Q: What is the starting design, and how does it sit on its target?

A: It is a 113-residue nanobody with no confidently predicted pose on its target, a secreted Kitasatospora protein or possibly one domain of it. All structures and outcomes here come from computation, not from measurement.

Target: MTTPLLLFVTLDGVNHPLASCRWVRYDPNGCATGSAPGTTAVDADTAATHFTSTRRDRAREHRRGVRYRLVALEEWREHVKPCLLGECTHQNAA

Starting nanobody: DVQLQASGGGSVQAGGSLRLSCVASQNLSIFLNLGWYRQVPGSQRERVALIVHEDELIAGSVEGRFTISRDNAKNSIYLQMNNLKPEDSAVYYCRADRYRDYWGQGTQVTVSS

Predicted starting complex, target first:
């Protein structure tokens, strides 16, 4: 058995284990609509494949303003989790 | 296609408990998100509890009273509802998604004071 490989990412100047991070799908208004573990993708394009299967549909949603970002666990718990539950204020104007 | 069958609703006195079940026609591992929603008369459907991969998320209005869980062997998710209040009365829907939404047919929960 080999030593486990820990992958890290730097977010806002702080180093995080990739396993402690989350990919988040954001709609055009900035509300989080989906989340996946950080280890499921190394970049946003790969992260998008977990939510939207075809390249055409991923291109369409990107043009509409859908974005995928990797966030640290603290940000996820504080800001993303409420949005996933619909308890945020990002788009009160619809 | 995916089918979800919800059950376990009923009538209960305030302070009581109920356990809702939702059985999927497919292995739960194919979904990214699973959850329970409810529709209160006069309101839009609201999120109650979600499983986002391995994280369990509970709406603030029911935190401490409701628990969501899954049993992969039975292709089922559950909502344990404790200390029920009249404002919890609603039709409860299970949801699963991957590329699109799949919804159960709903199960009525009625809490009397």
């Amino acid at each position: 058995m080999t030593t486990p490989l820990l992958l890290f990412v730097t977010l806002d100047g702080v180093n995080h284990p990739l396993a402690s991070c989350r990919w988040v799908r954001y709609d055009p208004n900035g509300c989080a609509t989906g989340s996946a573990p950080g280890t499921t993708a190394v970049d946003a394009d790969t992260a998008a494949t977990h939510f939207t299967s075809t390249r055409r549909d991923r291109a369409r949603e990107h043009r509409r303003g859908v974005r995928y970002r990797l966030v640290a666990l603290e940000e996820w718990r504080e800001h993303v989790k409420p949005c996933l539950l619909g308890e945020c204020t990002h788009q009160n104007a619809a | 296609d995916v089918q979800l069958q919800a059950s376990g609703g009923g009538s209960v006195q305030a302070g009581g408990s109920l356990r809702l079940s939702c059985v999927a026609s497919q292995n739960l591992s194919i979904f990214l998100n699973l959850g329970w929603y409810r529709q209160v008369p006069g309101s839009q459907r609201e999120r109650v509890a979600l499983i986002v991969h391995e994280d369990e998320l509970i709406a603030g209005s029911v935190e401490g009273r409701f628990t969501i869980s899954r049993d992969n062997a039975k292709n089922s998710i559950y909502l344990q509802m404790n200390n029920l209040k009249p404002e919890d009365s609603a039709v409860y829907y299970c949801r699963a998604d991957r590329y699109r939404d799949y919804w159960g047919q709903g199960t009525q929960v009625t809490v009397s004071s």

Numbering runs sequentially along each chain, and mutations always refer to the nanobody.

Q: What happens in the first trial, p.Asn33Gln with p.Asp97Glu?

A: Predicted binding is much stronger, and this becomes the current lead. A pose emerges in which Gln33, in CDR1, hydrogen-bonds to the backbone of target Thr33, while Glu97, in CDR3, has no steady contact. Glutamine's extra reach may help, but the mutations arrive together.

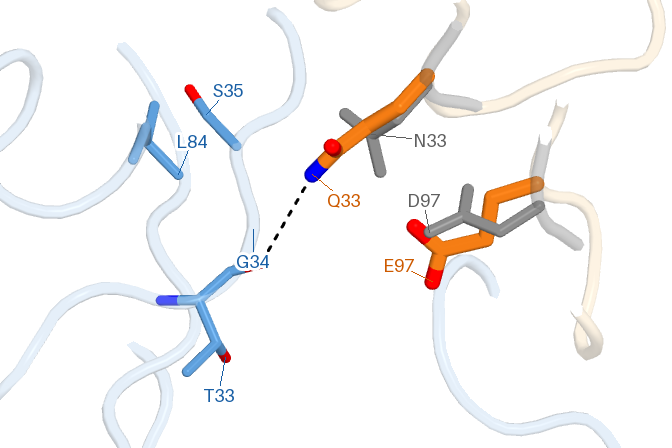
p.Asn33Gln and p.Asp97Glu near target Thr33, Gly34, Ser35 and Leu84, with old side chains gray, new ones orange and target residues blue. Here and below, any dashes link polar atoms that lie close in one sampled model; the text counts only contacts that most of the models share.

Q: What about p.Gln33Asn with p.Tyr99Phe?

A: Predicted binding is much weaker. The shorter Asn33 loses the hydrogen bond. In CDR3, Tyr99 bonds to the backbone of target Thr49 and lies against Phe51, Thr52 and Ser53; phenylalanine, lacking the hydroxyl, keeps only Ser53. Either loss could matter.

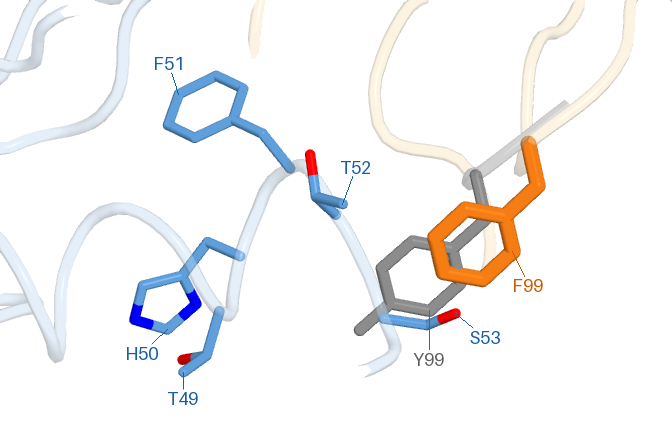
p.Tyr99Phe beside target residues Thr49 to Ser53.

Q: And p.Asp55Asn with p.Tyr99His?

A: The pair gives much weaker predicted binding, with no reliable pose. Asp55, in CDR2, forms a salt bridge with target Arg22 and touches Trp76. Asparagine lacks the charge for that bridge, and histidine offers a smaller ring than Tyr99.

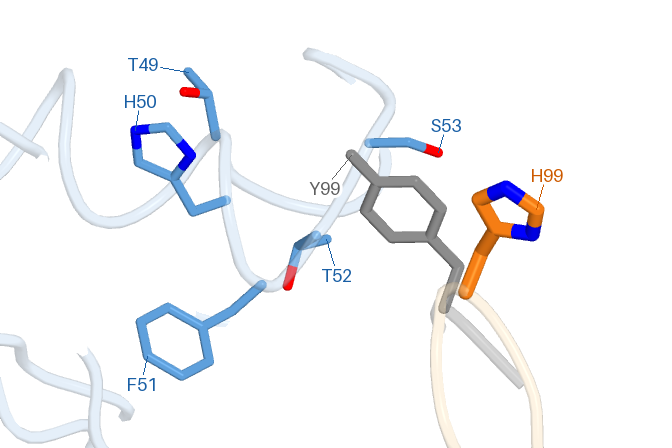
p.Tyr99His overlaid on the earlier pose, near target Thr49 to Ser53.

Q: How does p.Leu32Ala with p.Tyr99Trp fare?

A: Predicted binding is far weaker, and the pose becomes uncertain. CDR1's Leu32 and Tyr99 both rest on target Phe51. Alanine may be too short to reach it, or tryptophan too bulky to fit.

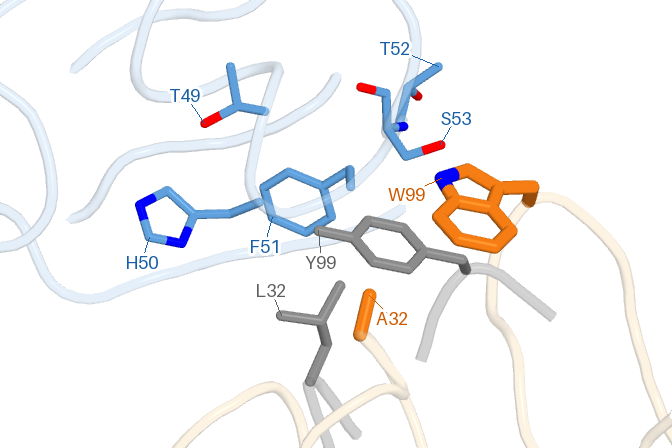
p.Tyr99Trp and p.Leu32Ala beside target Thr49 to Ser53.

Q: What does p.Asp55Leu do alone?

A: It leaves predicted binding much weaker, with no dependable pose. Leucine could in principle pack on target Trp76 but cannot pair with Arg22, which suggests that the negative charge matters.

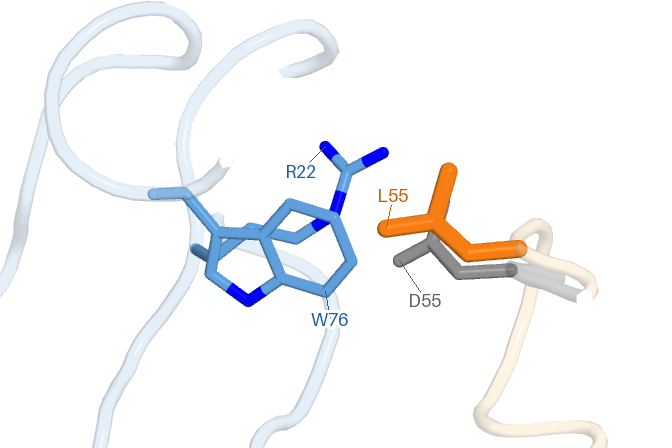
p.Asp55Leu overlaid on the earlier pose, near target Arg22 and Trp76.

Q: And p.Leu28Ile?

A: Predicted binding is stronger, so Ile28 joins the current lead. Neither side chain at this CDR1 position steadily touches the target. Elsewhere, Arg98 gains a hydrogen bond to target His50 and Tyr99 packs on that histidine, while His53 leaves target Ala36. The effect seems indirect, perhaps through loop shape.

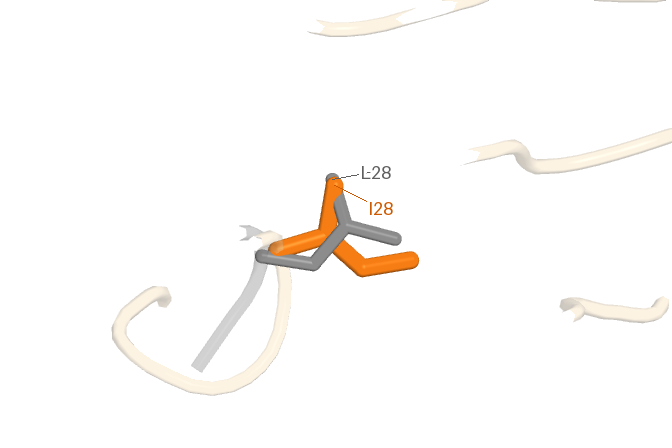
p.Leu28Ile, with no target residue close enough to draw.

Q: What comes of p.His53Tyr with p.Glu56Leu?

A: These CDR2 mutations make predicted binding stronger, and both enter the current lead. Where His53 touches only target Pro37, the larger tyrosine covers Ala36, Pro37 and Thr40. Position 56 has no steady contact either way. Glu54 gains target Pro37, while Val52 loses target Leu84 and the new contacts with target His50 fade. Broader ring packing is a plausible cause, though Leu56 may contribute.

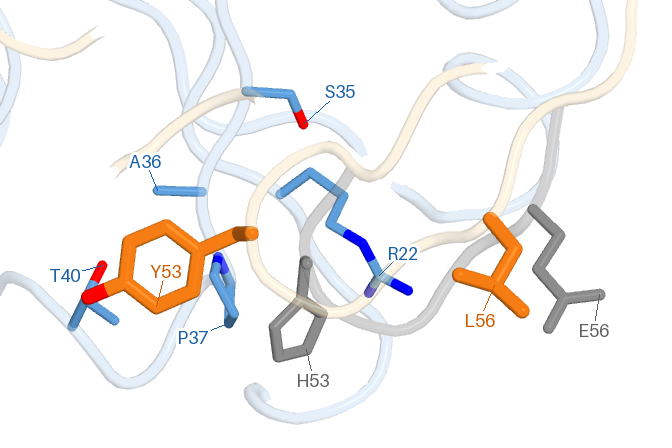
p.His53Tyr and p.Glu56Leu with target Arg22, Ala36, Pro37 and Thr40.

Q: How about p.Leu50Phe with p.Asp55Ser?

A: Predicted binding is much weaker, and no clear pose remains. Leu50, in CDR2, packs on target Leu85, where phenylalanine may crowd. Serine also removes the charge facing target Arg22.

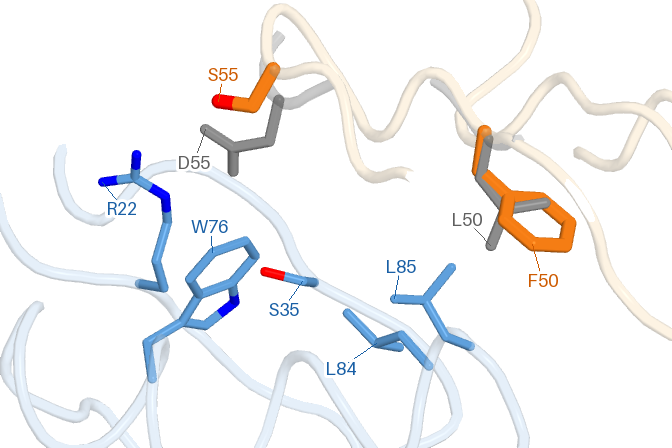
p.Asp55Ser and p.Leu50Phe overlaid on the earlier pose, near target Arg22, Trp76 and Leu85.

Q: And p.Leu32Arg with p.Tyr99Leu?

A: Far weaker predicted binding follows, without a settled pose. Both residues meeting target Phe51 change: one becomes charged and the other loses its ring, probably spoiling the packing there.

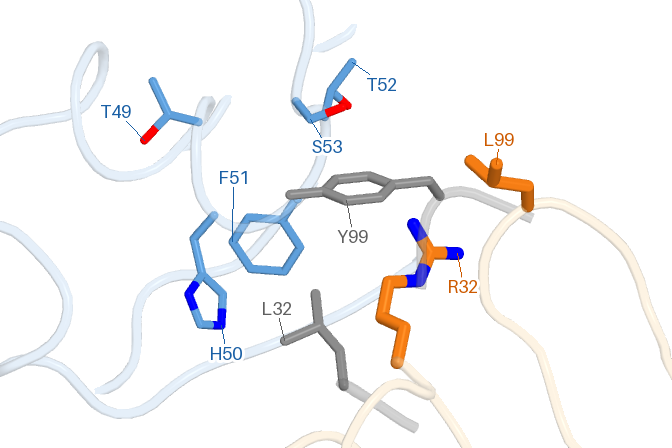
p.Tyr99Leu and p.Leu32Arg beside target Thr49 to Ser53.

Q: What about p.Leu32Phe with p.Leu57Val?

A: Predicted binding is much weaker, although a pose survives. Phe32 still meets target Phe51. Leu57, in CDR2, nestles against target Trp76, Lys81, Leu84 and Leu85, and the shorter valine misses Leu84. Arg47, Leu50 and Tyr53 also lose target Gly86, Leu85 and Thr40, respectively, suggesting a wider loosening.

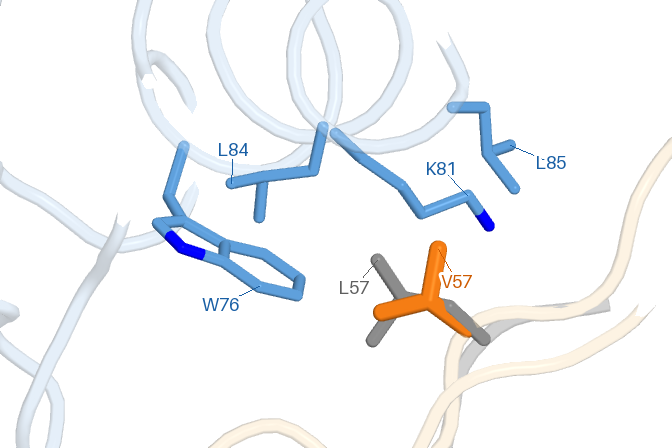
p.Leu57Val among target Trp76, Lys81, Leu84 and Leu85.

Q: And p.Leu57Val with p.Ala59Arg?

A: Here predicted binding is far weaker and the pose is in doubt. Valine shortens the side chain in that largely hydrophobic patch. Ala59, in CDR2, only grazes target Leu85 and Glu87, and arginine's chance to pair with the glutamate brings no evident rescue.

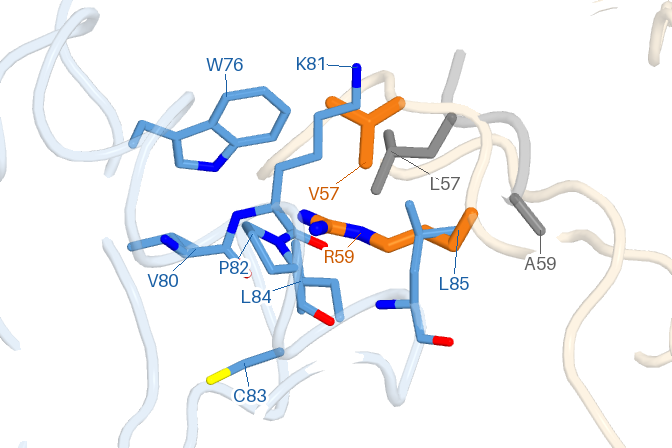
p.Leu57Val and p.Ala59Arg overlaid on the earlier pose, near target Trp76, Lys81, Leu84 and Leu85.

Q: How does p.Asp55Trp with p.Tyr99Phe do?

A: It yields much weaker predicted binding and no trustworthy pose. Tryptophan puts uncharged bulk where the salt bridge to target Arg22 belongs, while position 99 loses its hydroxyl.

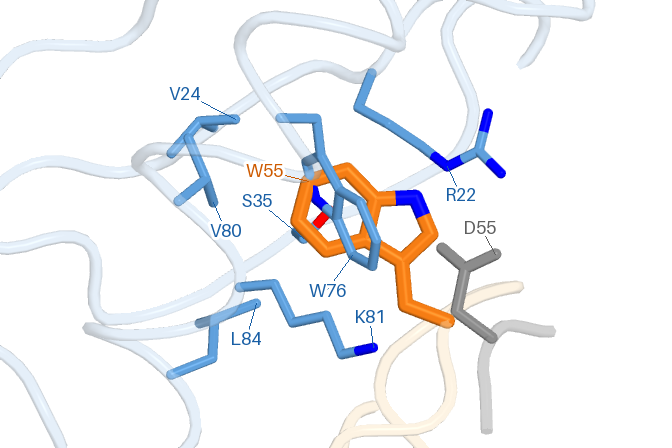
p.Asp55Trp overlaid on the earlier pose, near target Arg22, Trp76 and Lys81.

Q: What of p.Leu57Arg with p.Tyr99His?

A: Predicted binding is much weaker, with no firm placement. Arginine would bring positive charge beside target Lys81 and its nonpolar neighbours, and histidine may cover target Phe51 less well than tyrosine.

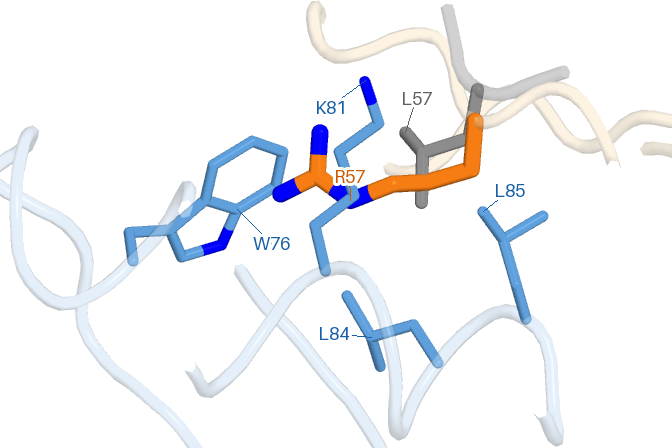
p.Leu57Arg overlaid on the earlier pose, among target Trp76, Lys81, Leu84 and Leu85.

Q: And p.Leu50Thr with p.Arg98Ser?

A: The result is far weaker predicted binding and an uncertain pose. Threonine offers target Leu85 less nonpolar surface than leucine. Arg98, in CDR3, only brushes target His50, but its replacement could also count.

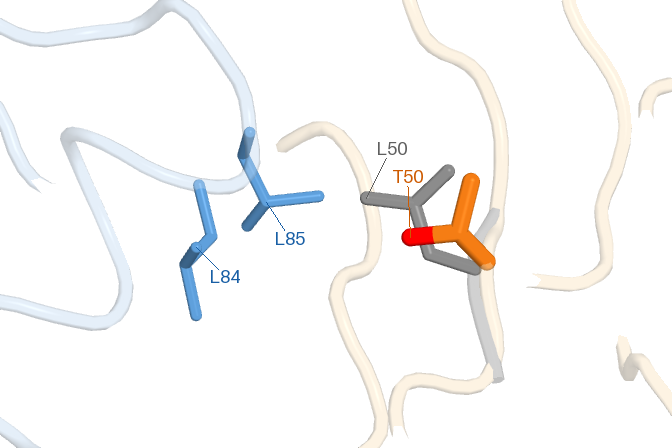
p.Leu50Thr overlaid on the earlier pose, beside target Leu84 and Leu85.

Q: What happens with p.Gln33Asn and p.Tyr53His?

A: Predicted binding is much weaker, and the pose is no longer reliable. Both positions revert to their starting residues, presumably giving up the bond to target Thr33 and the broader packing around target Pro37.

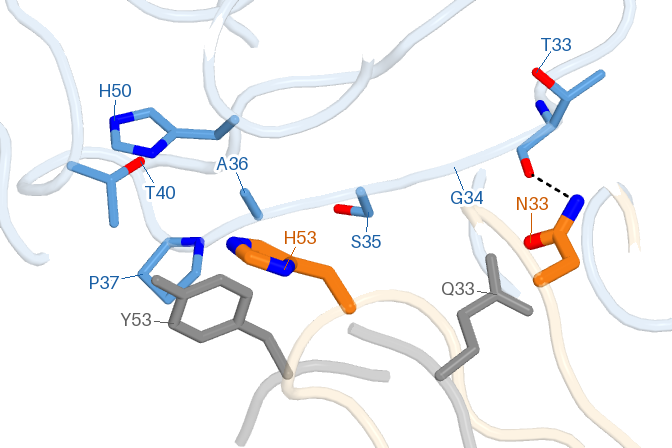
p.Tyr53His and p.Gln33Asn near target Thr33 to Pro37, Thr40 and His50.

Q: And p.Tyr53Asp with p.Glu54Asp?

A: Together they make predicted binding far weaker, leaving no clear pose. Tyr53 and Glu54 both lean on target Pro37, and short, charged aspartates probably cover its nonpolar ring poorly.

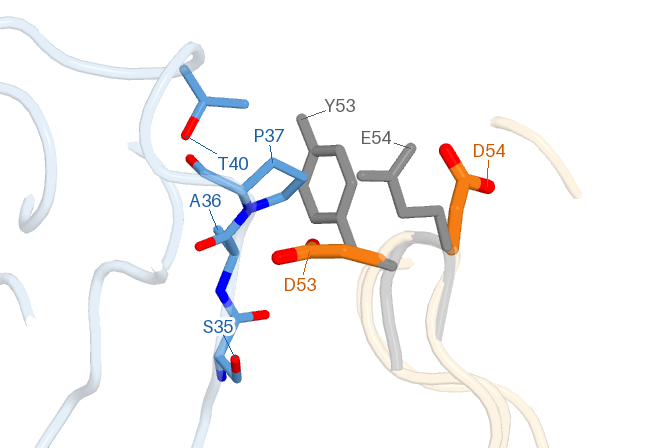
p.Tyr53Asp and p.Glu54Asp overlaid on the earlier pose, near target Ser35 to Pro37 and Thr40.

Q: What does p.Leu57Asn do alone?

A: Predicted binding is much weaker, with no dependable pose. Asparagine is near leucine in size but polar, so the patch around target Trp76, Leu84 and Leu85 appears to need a hydrophobic partner.

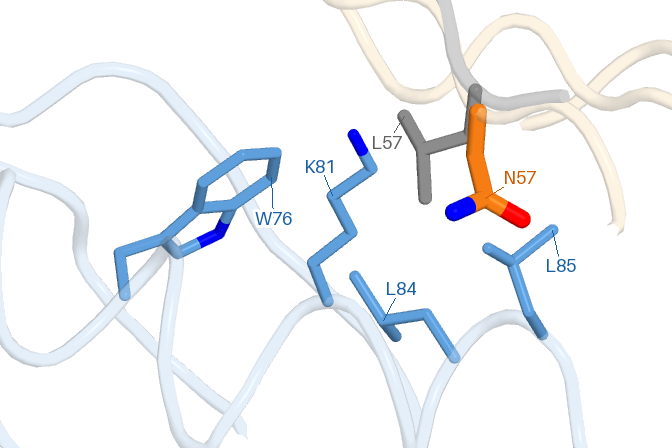
p.Leu57Asn overlaid on the earlier pose, among target Trp76, Lys81, Leu84 and Leu85.

Q: And p.Tyr53Arg with p.Leu57Phe?

A: This trial gives much weaker predicted binding and no settled pose. Arginine replaces the ring lying on target Pro37. Phenylalanine stays hydrophobic but may be too large beside target Trp76, though the two effects cannot be separated.

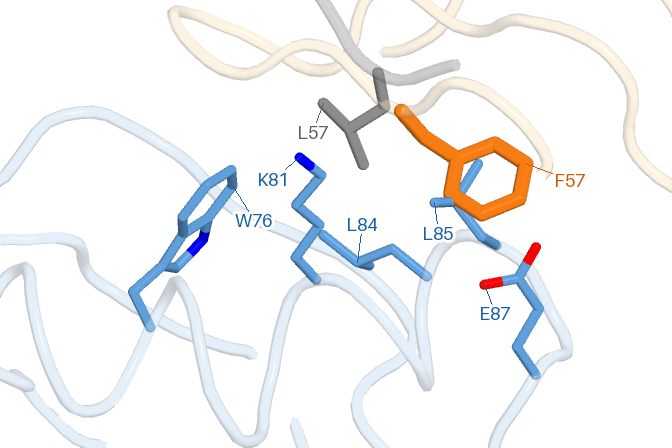
p.Leu57Phe overlaid on the earlier pose, near target Trp76, Lys81, Leu84, Leu85 and Glu87.

Q: Which design comes out best?

A: The one carrying p.Leu28Ile, p.Asn33Gln, p.His53Tyr, p.Glu56Leu and p.Asp97Glu. Its interface is confidently modelled, and predicted binding is much stronger than at the start.

Final nanobody: DVQLQASGGGSVQAGGSLRLSCVASQNISIFLQLGWYRQVPGSQRERVALIVYEDLLIAGSVEGRFTISRDNAKNSIYLQMNNLKPEDSAVYYCRAERYRDYWGQGTQVTVSS

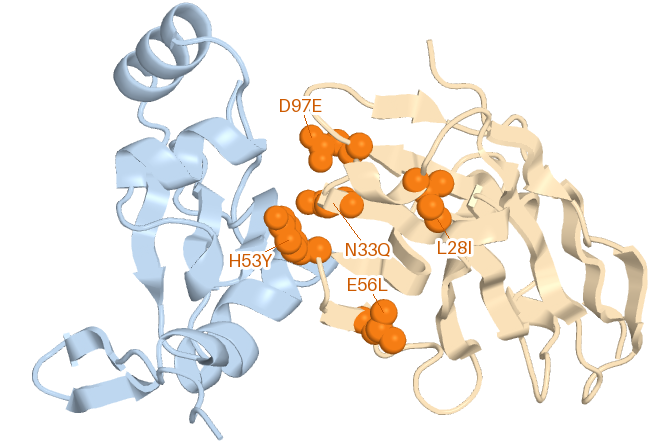
The final complex, with the target pale blue, the nanobody pale orange and side chains that differ from the start as orange spheres.

Q: So what does this target want from a binder?

A: Most clearly, the predictions favor a negative charge at position 55, facing target Arg22, and leucine at 57, against target Trp76, Lys81, Leu84 and Leu85. Single mutations support both.

On evidence from paired mutations, they favor Gln33 reaching the backbone of target Thr33, Tyr53 across target Ala36, Pro37 and Thr40, Leu50 on target Leu85, and Leu32 with Tyr99 around target Phe51. Val52 and Glu54 add packing on target Ser35 and Pro37, and framework residues Arg47 and Gly60 hydrogen-bond to target Leu84 and Glu87. Ile28 appears to help indirectly.

The predictions argue against neutralizing Asp55, putting polar or charged groups at the hydrophobic contacts, and shrinking or enlarging the leucines and tyrosines that already fit.